# Sequence variants of a 68-residue minibinder against 8-oxo-dGTP diphosphatase

The target is 8-oxo-dGTP diphosphatase from Actinomycetes.

Target sequence: MRAGLVDRRWYPDVWDVPGGHVEEGEAPQESLVRELREELAITVPAPPGPPLHELRTAAFDMQIWLVERWTGTPVNAAPEEHDAVAWFGKADLGDLRLAHESLLSMLTAVLTG

Starting binder sequence: LKEEYAALRKRKNKKKRKRTKRERERERAIIERGREGAKNARQVLLVAVFRAKGGLSSAEVWAELDKQ

Backbone model:
Amino acid sequence: MRAGLVDRRWYPDVWDVPGGHVEEGEAPQESLVRELREELAITVPAPPGPPLHELRTAAFDMQIWLVERWTGTPVNAAPEEHDAVAWFGKADLGDLRLAHESLLSMLTAVLTG
Amino acid sequence: LKEEYAALRKRKNKKKRKRTKRERERERAIIERGREGAKNARQVLLVAVFRAKGGLSSAEVWAELDKQ
């Protein structure tokens, strides 16, 4: 049985996964480590790769990473950006207003395995 | 800078859909159920990192995906 974590953004008020921009000079893994510290107050070793998914358009390049280990207890460390942080299981996914339908597919797959 | 931030947040607050009392109660129940379930579950995180033109927010990146 697995549980995933989502945050509800202050605006728009949808549930999303943690993360953010890869800054200039950062590798995606470095951004992941920084964002998790900033948003959840946890420390994560840079994952070795590859990402679980990569989504590309003319406007952006997004990588989706699975993280299974960390130090610390996740909390809402960025209350100006998120108004809630929540754990959920597979049975709860249908009750969440997610940022995008692709998240439903990805979260379902991760929670099933 | 503080005044610009406050003005932006005020504009977004006007656009934000209000949740009803019933919706807030349902959300609290979901959060509490998830917290209890996670105690006995294998916890994992799915994390999204992205590079985007013009500094798109996360929500704008997801919306941009729909345009293909």
């Amino acid at each position: 049985m697995r549980a995933g974590l989502v945050d509800r953004r202050w605006y728009p008020d949808v549930w999303d996964v943690p993360g953010g921009h890869v800054e200039e000079g950062e590798a995606p893994q470095e951004s992941l480590v920084r964002e998790l510290r900033e948003e959840l107050a946890i420390t994560v070793p840079a994952p070795p790769g590859p990402p679980l998914h990569e989504l590309r358009t003319a406007a952006f390049d997004m990588q989706i990473w699975l993280v299974e280990r960390w130090t610390g207890t996740p909390v809402n460390a960025a209350p100006e950006e998120h108004d809630a942080v929540a754990w959920f299981g597979k049975a709860d996914l249908g009750d969440l207003r997610l940022a995008h339908e692709s998240l439903l597919s990805m979260l379902t797959a991760v929670l099933t395995g | 800078l503080k005044e610009e931030y406050a003005a932006l947040r005020k504009r977004k607050n006007k656009k934000k859909r209000k949740r009803t009392k019933r919706e807030r109660e349902r959300e609290r129940a979901i959060i509490e159920r998830g917290r209890e379930g996670a105690k006995n579950a294998r916890q994992v995180l799915l994390v999204a990192v992205f590079r985007a033109k013009g500094g798109l927010s996360s929500a704008e990146v997801w919306a941009e995906l729909d345009k293909q």

Every structure and every outcome described here is a model's prediction; none has been measured in an experiment.

## Arg51→His/Ala59→Ser

This variant changes Arg51, on the binder's second strand, to histidine and Ala59, on its second helix, to serine; together they are predicted to leave binding about the same, and the starting design stays the incumbent. Arg51 packs against target Val22, and its side chain hydrogen-bonds to the backbone of target Glu26. His51 keeps the Val22 contact and the strand pairing with target Asp61 but loses the Glu26 bond. Residue 59 touches target Pro12 either way. The shorter histidine probably still covers enough of Val22.

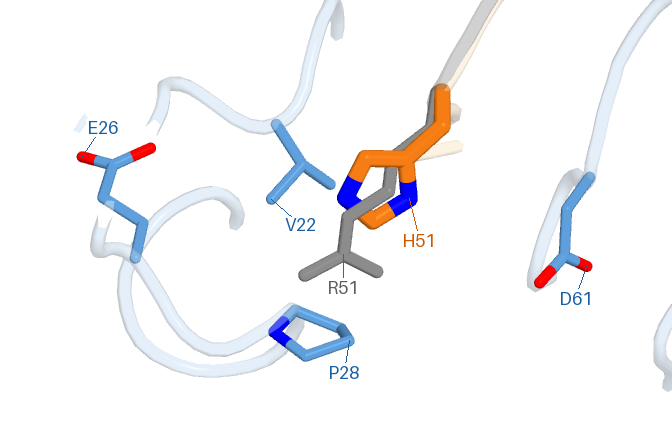
Arg51→His, with the old side chain gray, the new one orange and target residues Val22, Glu26, Pro28 and Asp61 blue. Throughout, dashed lines are the polar contacts of just the one model drawn; some don't hold up in repeat predictions, and the text doesn't count them.

## Glu27→Gly

Here Glu27, on the binder's first helix, becomes glycine, a change predicted to diminish binding, so the incumbent is unchanged. Glu27 forms a salt bridge with target Arg8. Gly27 has no side chain to replace it and makes only marginal contact with target Asp13. Losing a negative charge beside a positive target residue is a likely reason for the drop.

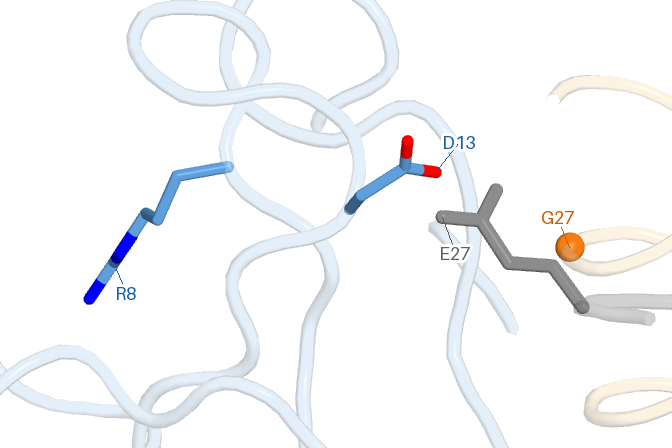
Glu27→Gly, with target residues Arg8 and Asp13.

## Ile30→Leu

The change is from Ile30 to leucine, also on the first helix. It is predicted to boost binding, and the variant becomes the incumbent. Both side chains pack against target Asp95, and nearby binder Glu27 also gains packing on target Arg8. The two residues are equal in size and similarly greasy, so the contacts give only a thin account of the gain.

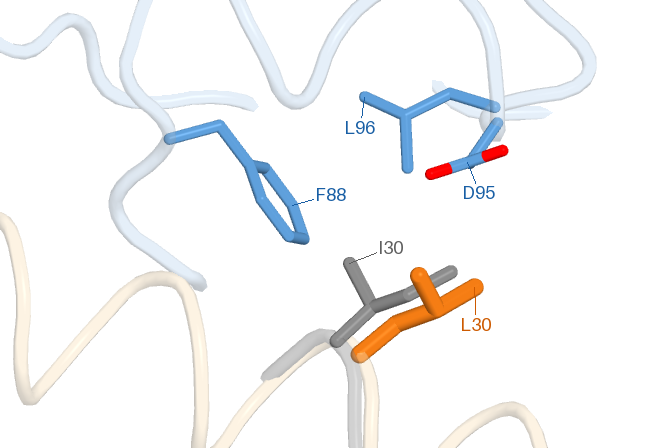
Ile30→Leu, with target residues Phe88, Asp95 and Leu96.

## Glu4→Lys

Glu4, near the start of the binder's first strand, is changed to lysine. Binding is predicted to hold level, and the incumbent remains. Neither residue has a lasting contact with the target in these models, so reversing the charge probably has little to act on.

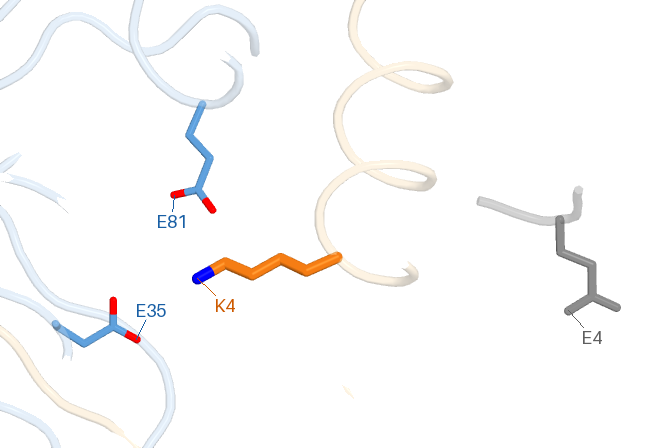
Glu4→Lys, with the old binder laid onto the new pose and target residues Glu35 and Glu81.

## Ser58→Lys

This variant replaces Ser58, at the start of the binder's second helix, with lysine. Binding is predicted to improve, and the change is carried forward alongside Leu30. Ser58 makes one hydrogen bond to target Asp16. Lys58 packs on that aspartate, forms a salt bridge with it, and hydrogen-bonds through its side chain to the backbone of target Val17 and Gly19. A longer, positively charged side chain plausibly suits this acidic spot.

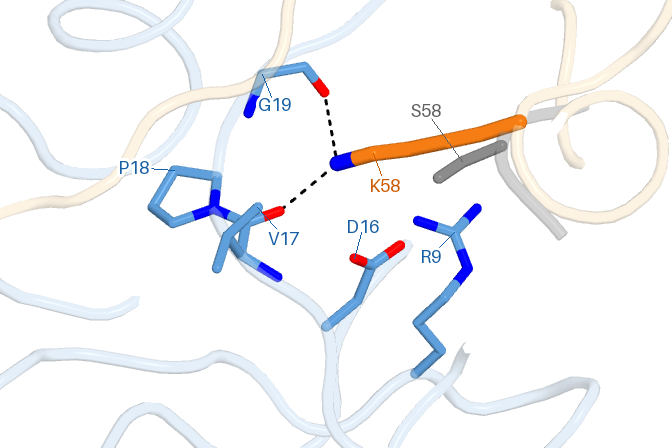
Ser58→Lys, with target residues Arg9, Asp16, Val17, Pro18 and Gly19.

## Arg51→Ala/Leu56→Ile

Arg51 on the second strand becomes alanine and Leu56, in the loop that follows, becomes isoleucine. The pair is predicted to diminish binding, leaving the incumbent in place. Ala51 retains the backbone pairing with target Asp61 but loses both the packing on target Val22 and the bond to the backbone of Glu26. Residue 56 keeps its backbone hydrogen bond to target His21. The cut-back side chain at 51 may explain the loss, since His51 still covers Val22, but the two changes are not separated.

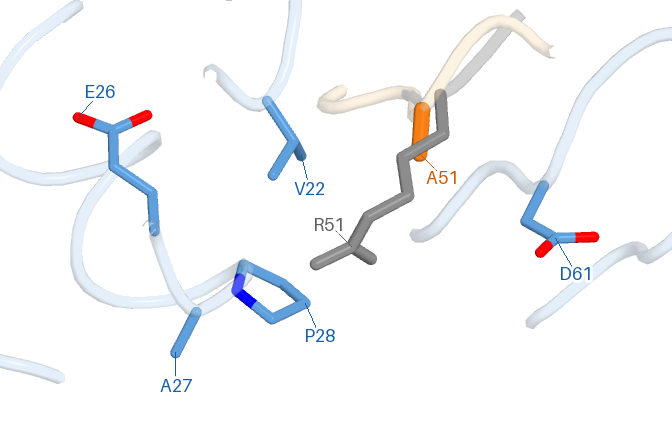
Arg51→Ala, with target residues Val22, Glu26, Ala27, Pro28 and Asp61.

## Arg33→Asp

Changing Arg33, on the first helix, to aspartate is predicted to diminish binding greatly; the incumbent stands. Arg33 forms salt bridges with target Asp92 and Asp95. Asp33 holds no lasting target contact, and binder Leu30 also loses its packing on Asp95. Placing a negative charge near two target aspartates likely replaces attraction with repulsion.

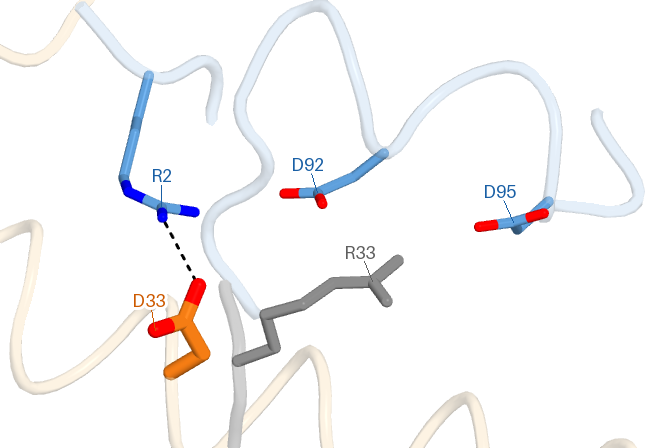
Arg33→Asp, with target residues Arg2, Asp92 and Asp95.

## Glu4→Lys/Ala7→Phe

Two changes on the first strand, Glu4 to lysine and Ala7 to phenylalanine, are together predicted to boost binding, and both join the incumbent. Before, neither position has a steady target contact. Now Lys4 hydrogen-bonds through its side chain to the backbone of target Val110 and Gly113 and packs on Leu111, while Phe7 packs on target Leu40, Pro74, Val85, Ala86 and Trp87. Binder Tyr5 also gains contacts with target Trp87, Phe88 and Gly89. Phenylalanine's large greasy ring plausibly suits its mostly nonpolar neighbors. Glu4→Lys alone made no clear difference in an earlier background, but Ala7→Phe is never modelled alone, so the credit stays shared.

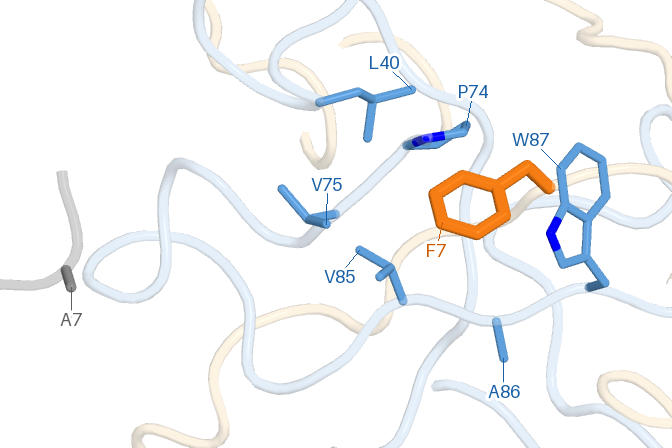
Ala7→Phe, with the old binder laid onto the new pose and target residues Leu40, Pro74, Val75, Val85, Ala86 and Trp87.

## Ala59→Glu

Ala59, on the second helix, is exchanged for glutamate, with no clear predicted effect on binding; the incumbent is kept. Neither side chain has a steady target contact in this background, so the added charge probably meets little that would reward or penalize it.

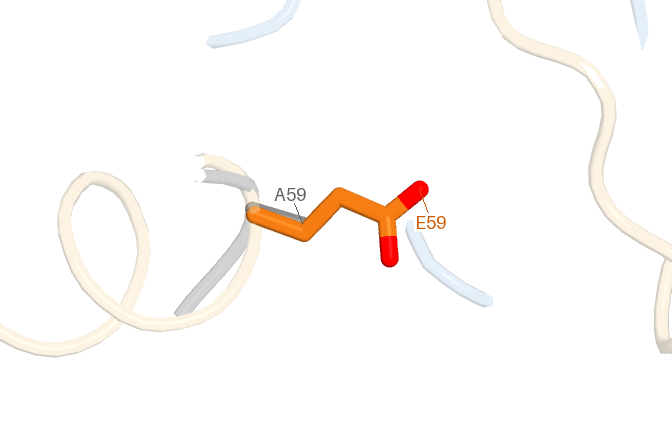
Ala59→Glu, where no target residue is close enough to be drawn.

## Trp62→Phe

With Trp62, on the second helix, changed to phenylalanine, binding is predicted to diminish, and the incumbent is retained. Trp62 hydrogen-bonds to target Asp16 and packs on Asp16, Met62, Ala99, His100 and Leu103. Phe62 keeps only the packing on target Met62 and His100. Phenylalanine is smaller and cannot make tryptophan's side-chain hydrogen bond, which probably accounts for the loss.

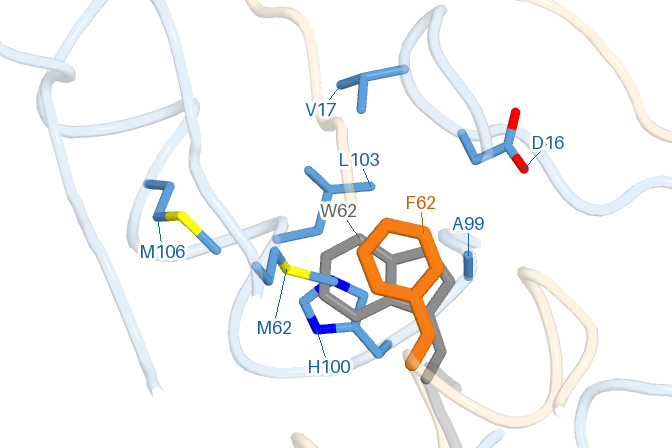
Trp62→Phe, with target residues Asp16, Val17, Met62, Ala99, His100, Leu103 and Met106.

## Lys53→Ala

Lys53, in the loop after the second strand, becomes alanine, and predicted binding barely moves; the incumbent stays. The lysine side chain hydrogen-bonds to the backbone of target Ala58 and packs on Ala58 and Ala59. Ala53 gives up the Ala58 contacts but keeps its packing on Ala59 and the backbone pairing there. That pairing does not depend on the side chain, which may be why trimming it costs little.

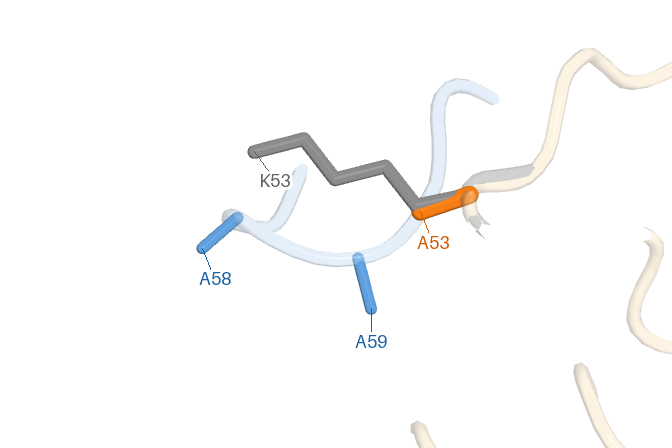
Lys53→Ala, with target residues Ala58 and Ala59.

## Lys12→Phe

This variant puts phenylalanine in place of Lys12, in the loop after the first strand. It is predicted neither to boost nor to diminish binding clearly, so the incumbent holds. Lys12 has a salt bridge with target Asp83, a side-chain bond to the backbone of Pro79, and packing on Glu80, Glu81 and His82. Phe12 loses the charged contact but still packs on Glu81 and His82 and keeps the backbone pairing with Glu81. The retained contacts may offset the lost charge.

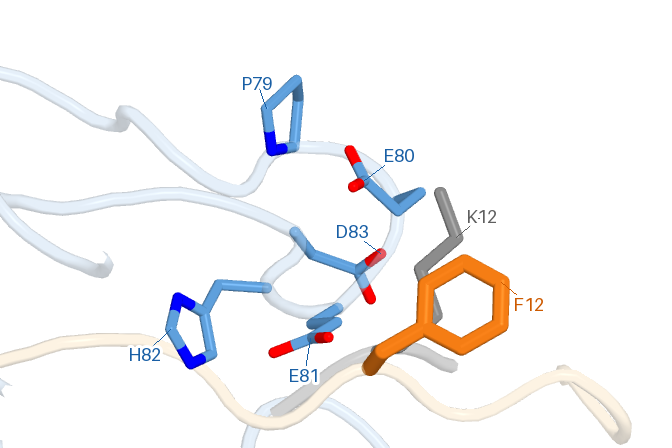
Lys12→Phe, with target residues Pro79, Glu80, Glu81, His82 and Asp83.

## Lys58→Ser

Lys58 on the second helix goes back to serine, and binding is predicted to stay about the same, although the opposite change helped in an earlier background. The incumbent keeps Lys58. Ser58 holds a hydrogen bond to target Asp16 but loses the salt bridge and the bonds to the backbone of Val17 and Gly19. Binder Arg9 now forms a salt bridge with Asp16, which may compensate by supplying another positive charge.

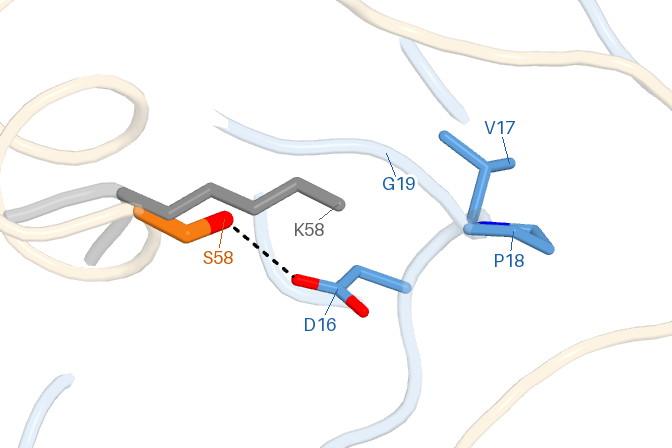
Lys58→Ser, with target residues Asp16, Val17, Pro18 and Gly19.

## Lys12→Arg

Lys12 in the loop is changed to arginine, which is predicted to give binding much like the incumbent's, so nothing is carried forward. Arg12 keeps the salt bridge with target Asp83 and the backbone pairing with Glu81, and its side chain bonds to the backbone of both Pro79 and Glu80. One positive charge replaces another, a likely reason for the small effect.

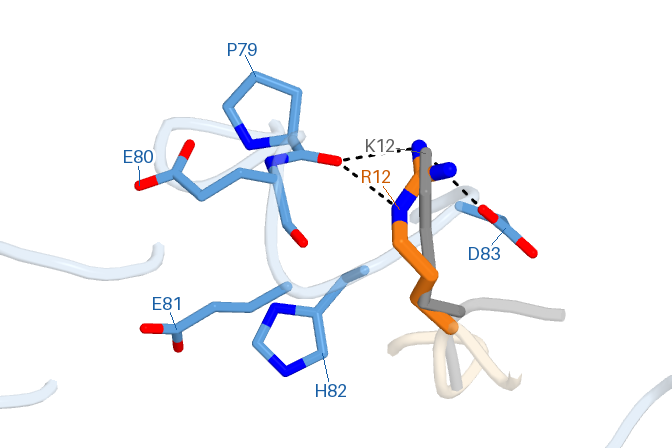
Lys12→Arg, with target residues Pro79, Glu80, Glu81, His82 and Asp83.

## Tyr5→Asn

Replacing Tyr5, on the first strand, with asparagine is predicted to diminish binding by a large margin, and the incumbent is untouched. Tyr5 packs on target Trp87, Phe88 and Gly89. Asn5 still reaches Trp87 and Phe88 but loses Gly89, and binder Lys4 drops its bond to the backbone of Val110. A small polar side chain is probably a poor substitute for an aromatic ring beside Trp87 and Phe88, though the contacts alone do not account for so large a fall.

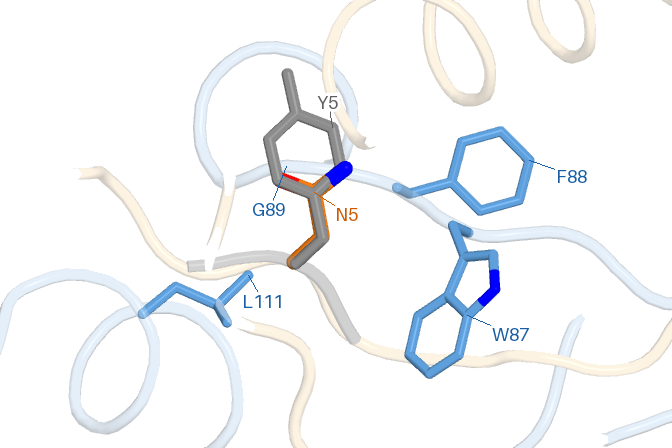
Tyr5→Asn, with target residues Trp87, Phe88, Gly89 and Leu111.

## Leu8→Met

Leu8, on the first strand, becomes methionine; predicted binding is essentially level, and the incumbent continues. Both residues pack on target Trp15, Asp16, Phe88 and Leu107 and pair through the backbone with Ala86. Only the contact with Val17 goes. Both side chains are nonpolar and similar in size, which fits the small effect.

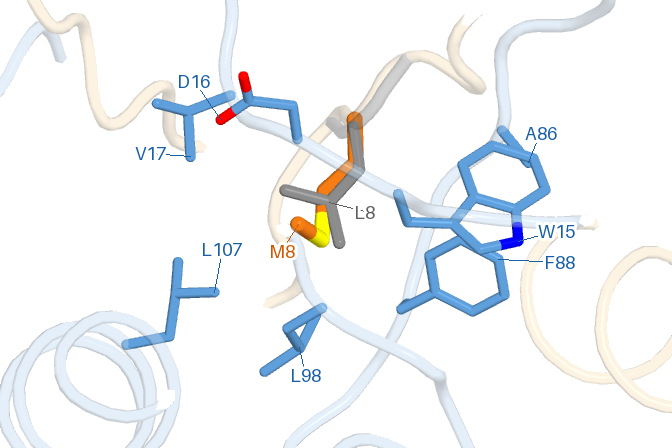
Leu8→Met, with target residues Trp15, Asp16, Val17, Ala86, Phe88, Leu98 and Leu107.

## Arg19→Met/Glu64→Asp

Arg19, in a loop, is changed to methionine and Glu64, on the second helix, to aspartate. The pair is predicted to make no clear difference, and the incumbent stays. Met19 loses the salt bridge with target Asp13 but packs on Pro12 and Asp13. Asp64 gives up target Ala59, keeps Phe60 and gains a hydrogen bond to Thr57. These gains and losses may balance, but the individual effects cannot be told apart.

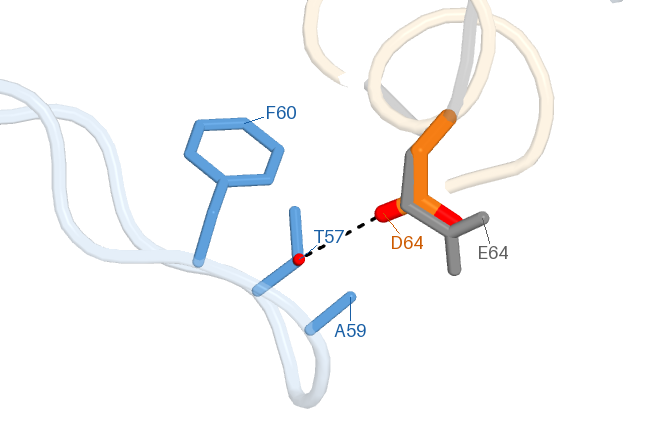
Glu64→Asp, with target residues Thr57, Ala59 and Phe60.

## Val47→Ile

Val47, on the second strand, gives way to isoleucine, and binding is predicted to be about the same; the incumbent is not replaced. Val47 packs on target Leu32 and Leu36 and pairs through the backbone with Trp65. Ile47 keeps all of this and adds packing on Pro18, Gly19 and the Trp65 side. The contacts do not show why this extra packing brings no predicted gain.

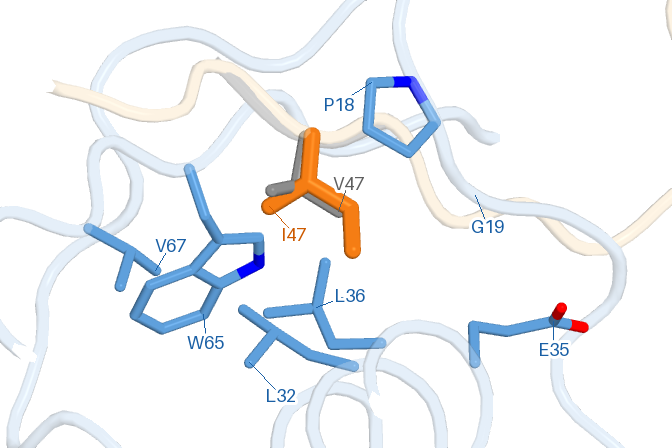
Val47→Ile, with target residues Pro18, Gly19, Leu32, Glu35, Leu36, Trp65 and Val67.

## The final design

The best design carries Glu4→Lys, Ala7→Phe, Ile30→Leu and Ser58→Lys, and is predicted to bind far better than the starting design.

Final binder sequence: LKEKYAFLRKRKNKKKRKRTKRERERERALIERGREGAKNARQVLLVAVFRAKGGLSKAEVWAELDKQ

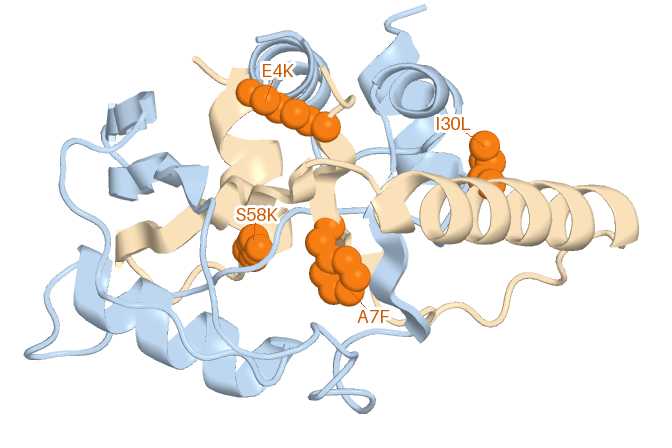
The whole final complex, with the target pale blue, the binder pale orange and the side chains that differ from the start shown as orange spheres.

## What this target wants from a binder

The predictions favor a greasy first strand against target Trp87 and its neighbors: an aromatic residue at 5, with phenylalanine at 7 supported only in company with Lys4. Position 8 accepts leucine or methionine. On the second helix, tryptophan at 62 is preferred to phenylalanine, combining broad packing with a hydrogen bond to target Asp16.

Charge matters most on the first helix. Arginine at 33 suits target Asp92 and Asp95, and an acid there is the change to avoid. Glutamate at 27 is favored over glycine, and leucine at 30 over isoleucine. Lysine at 58 suits Asp16, but its benefit depends on the background.

On the second strand, backbone pairing runs along target Asp61, Gln63, Trp65 and Val67. Position 47 takes valine or isoleucine, while position 51 seems to need more than alanine, a lesson blurred by the accompanying change at 56. Positions 12 and 53 tolerate the substitutions modelled, so they look like poor places to seek large predicted gains.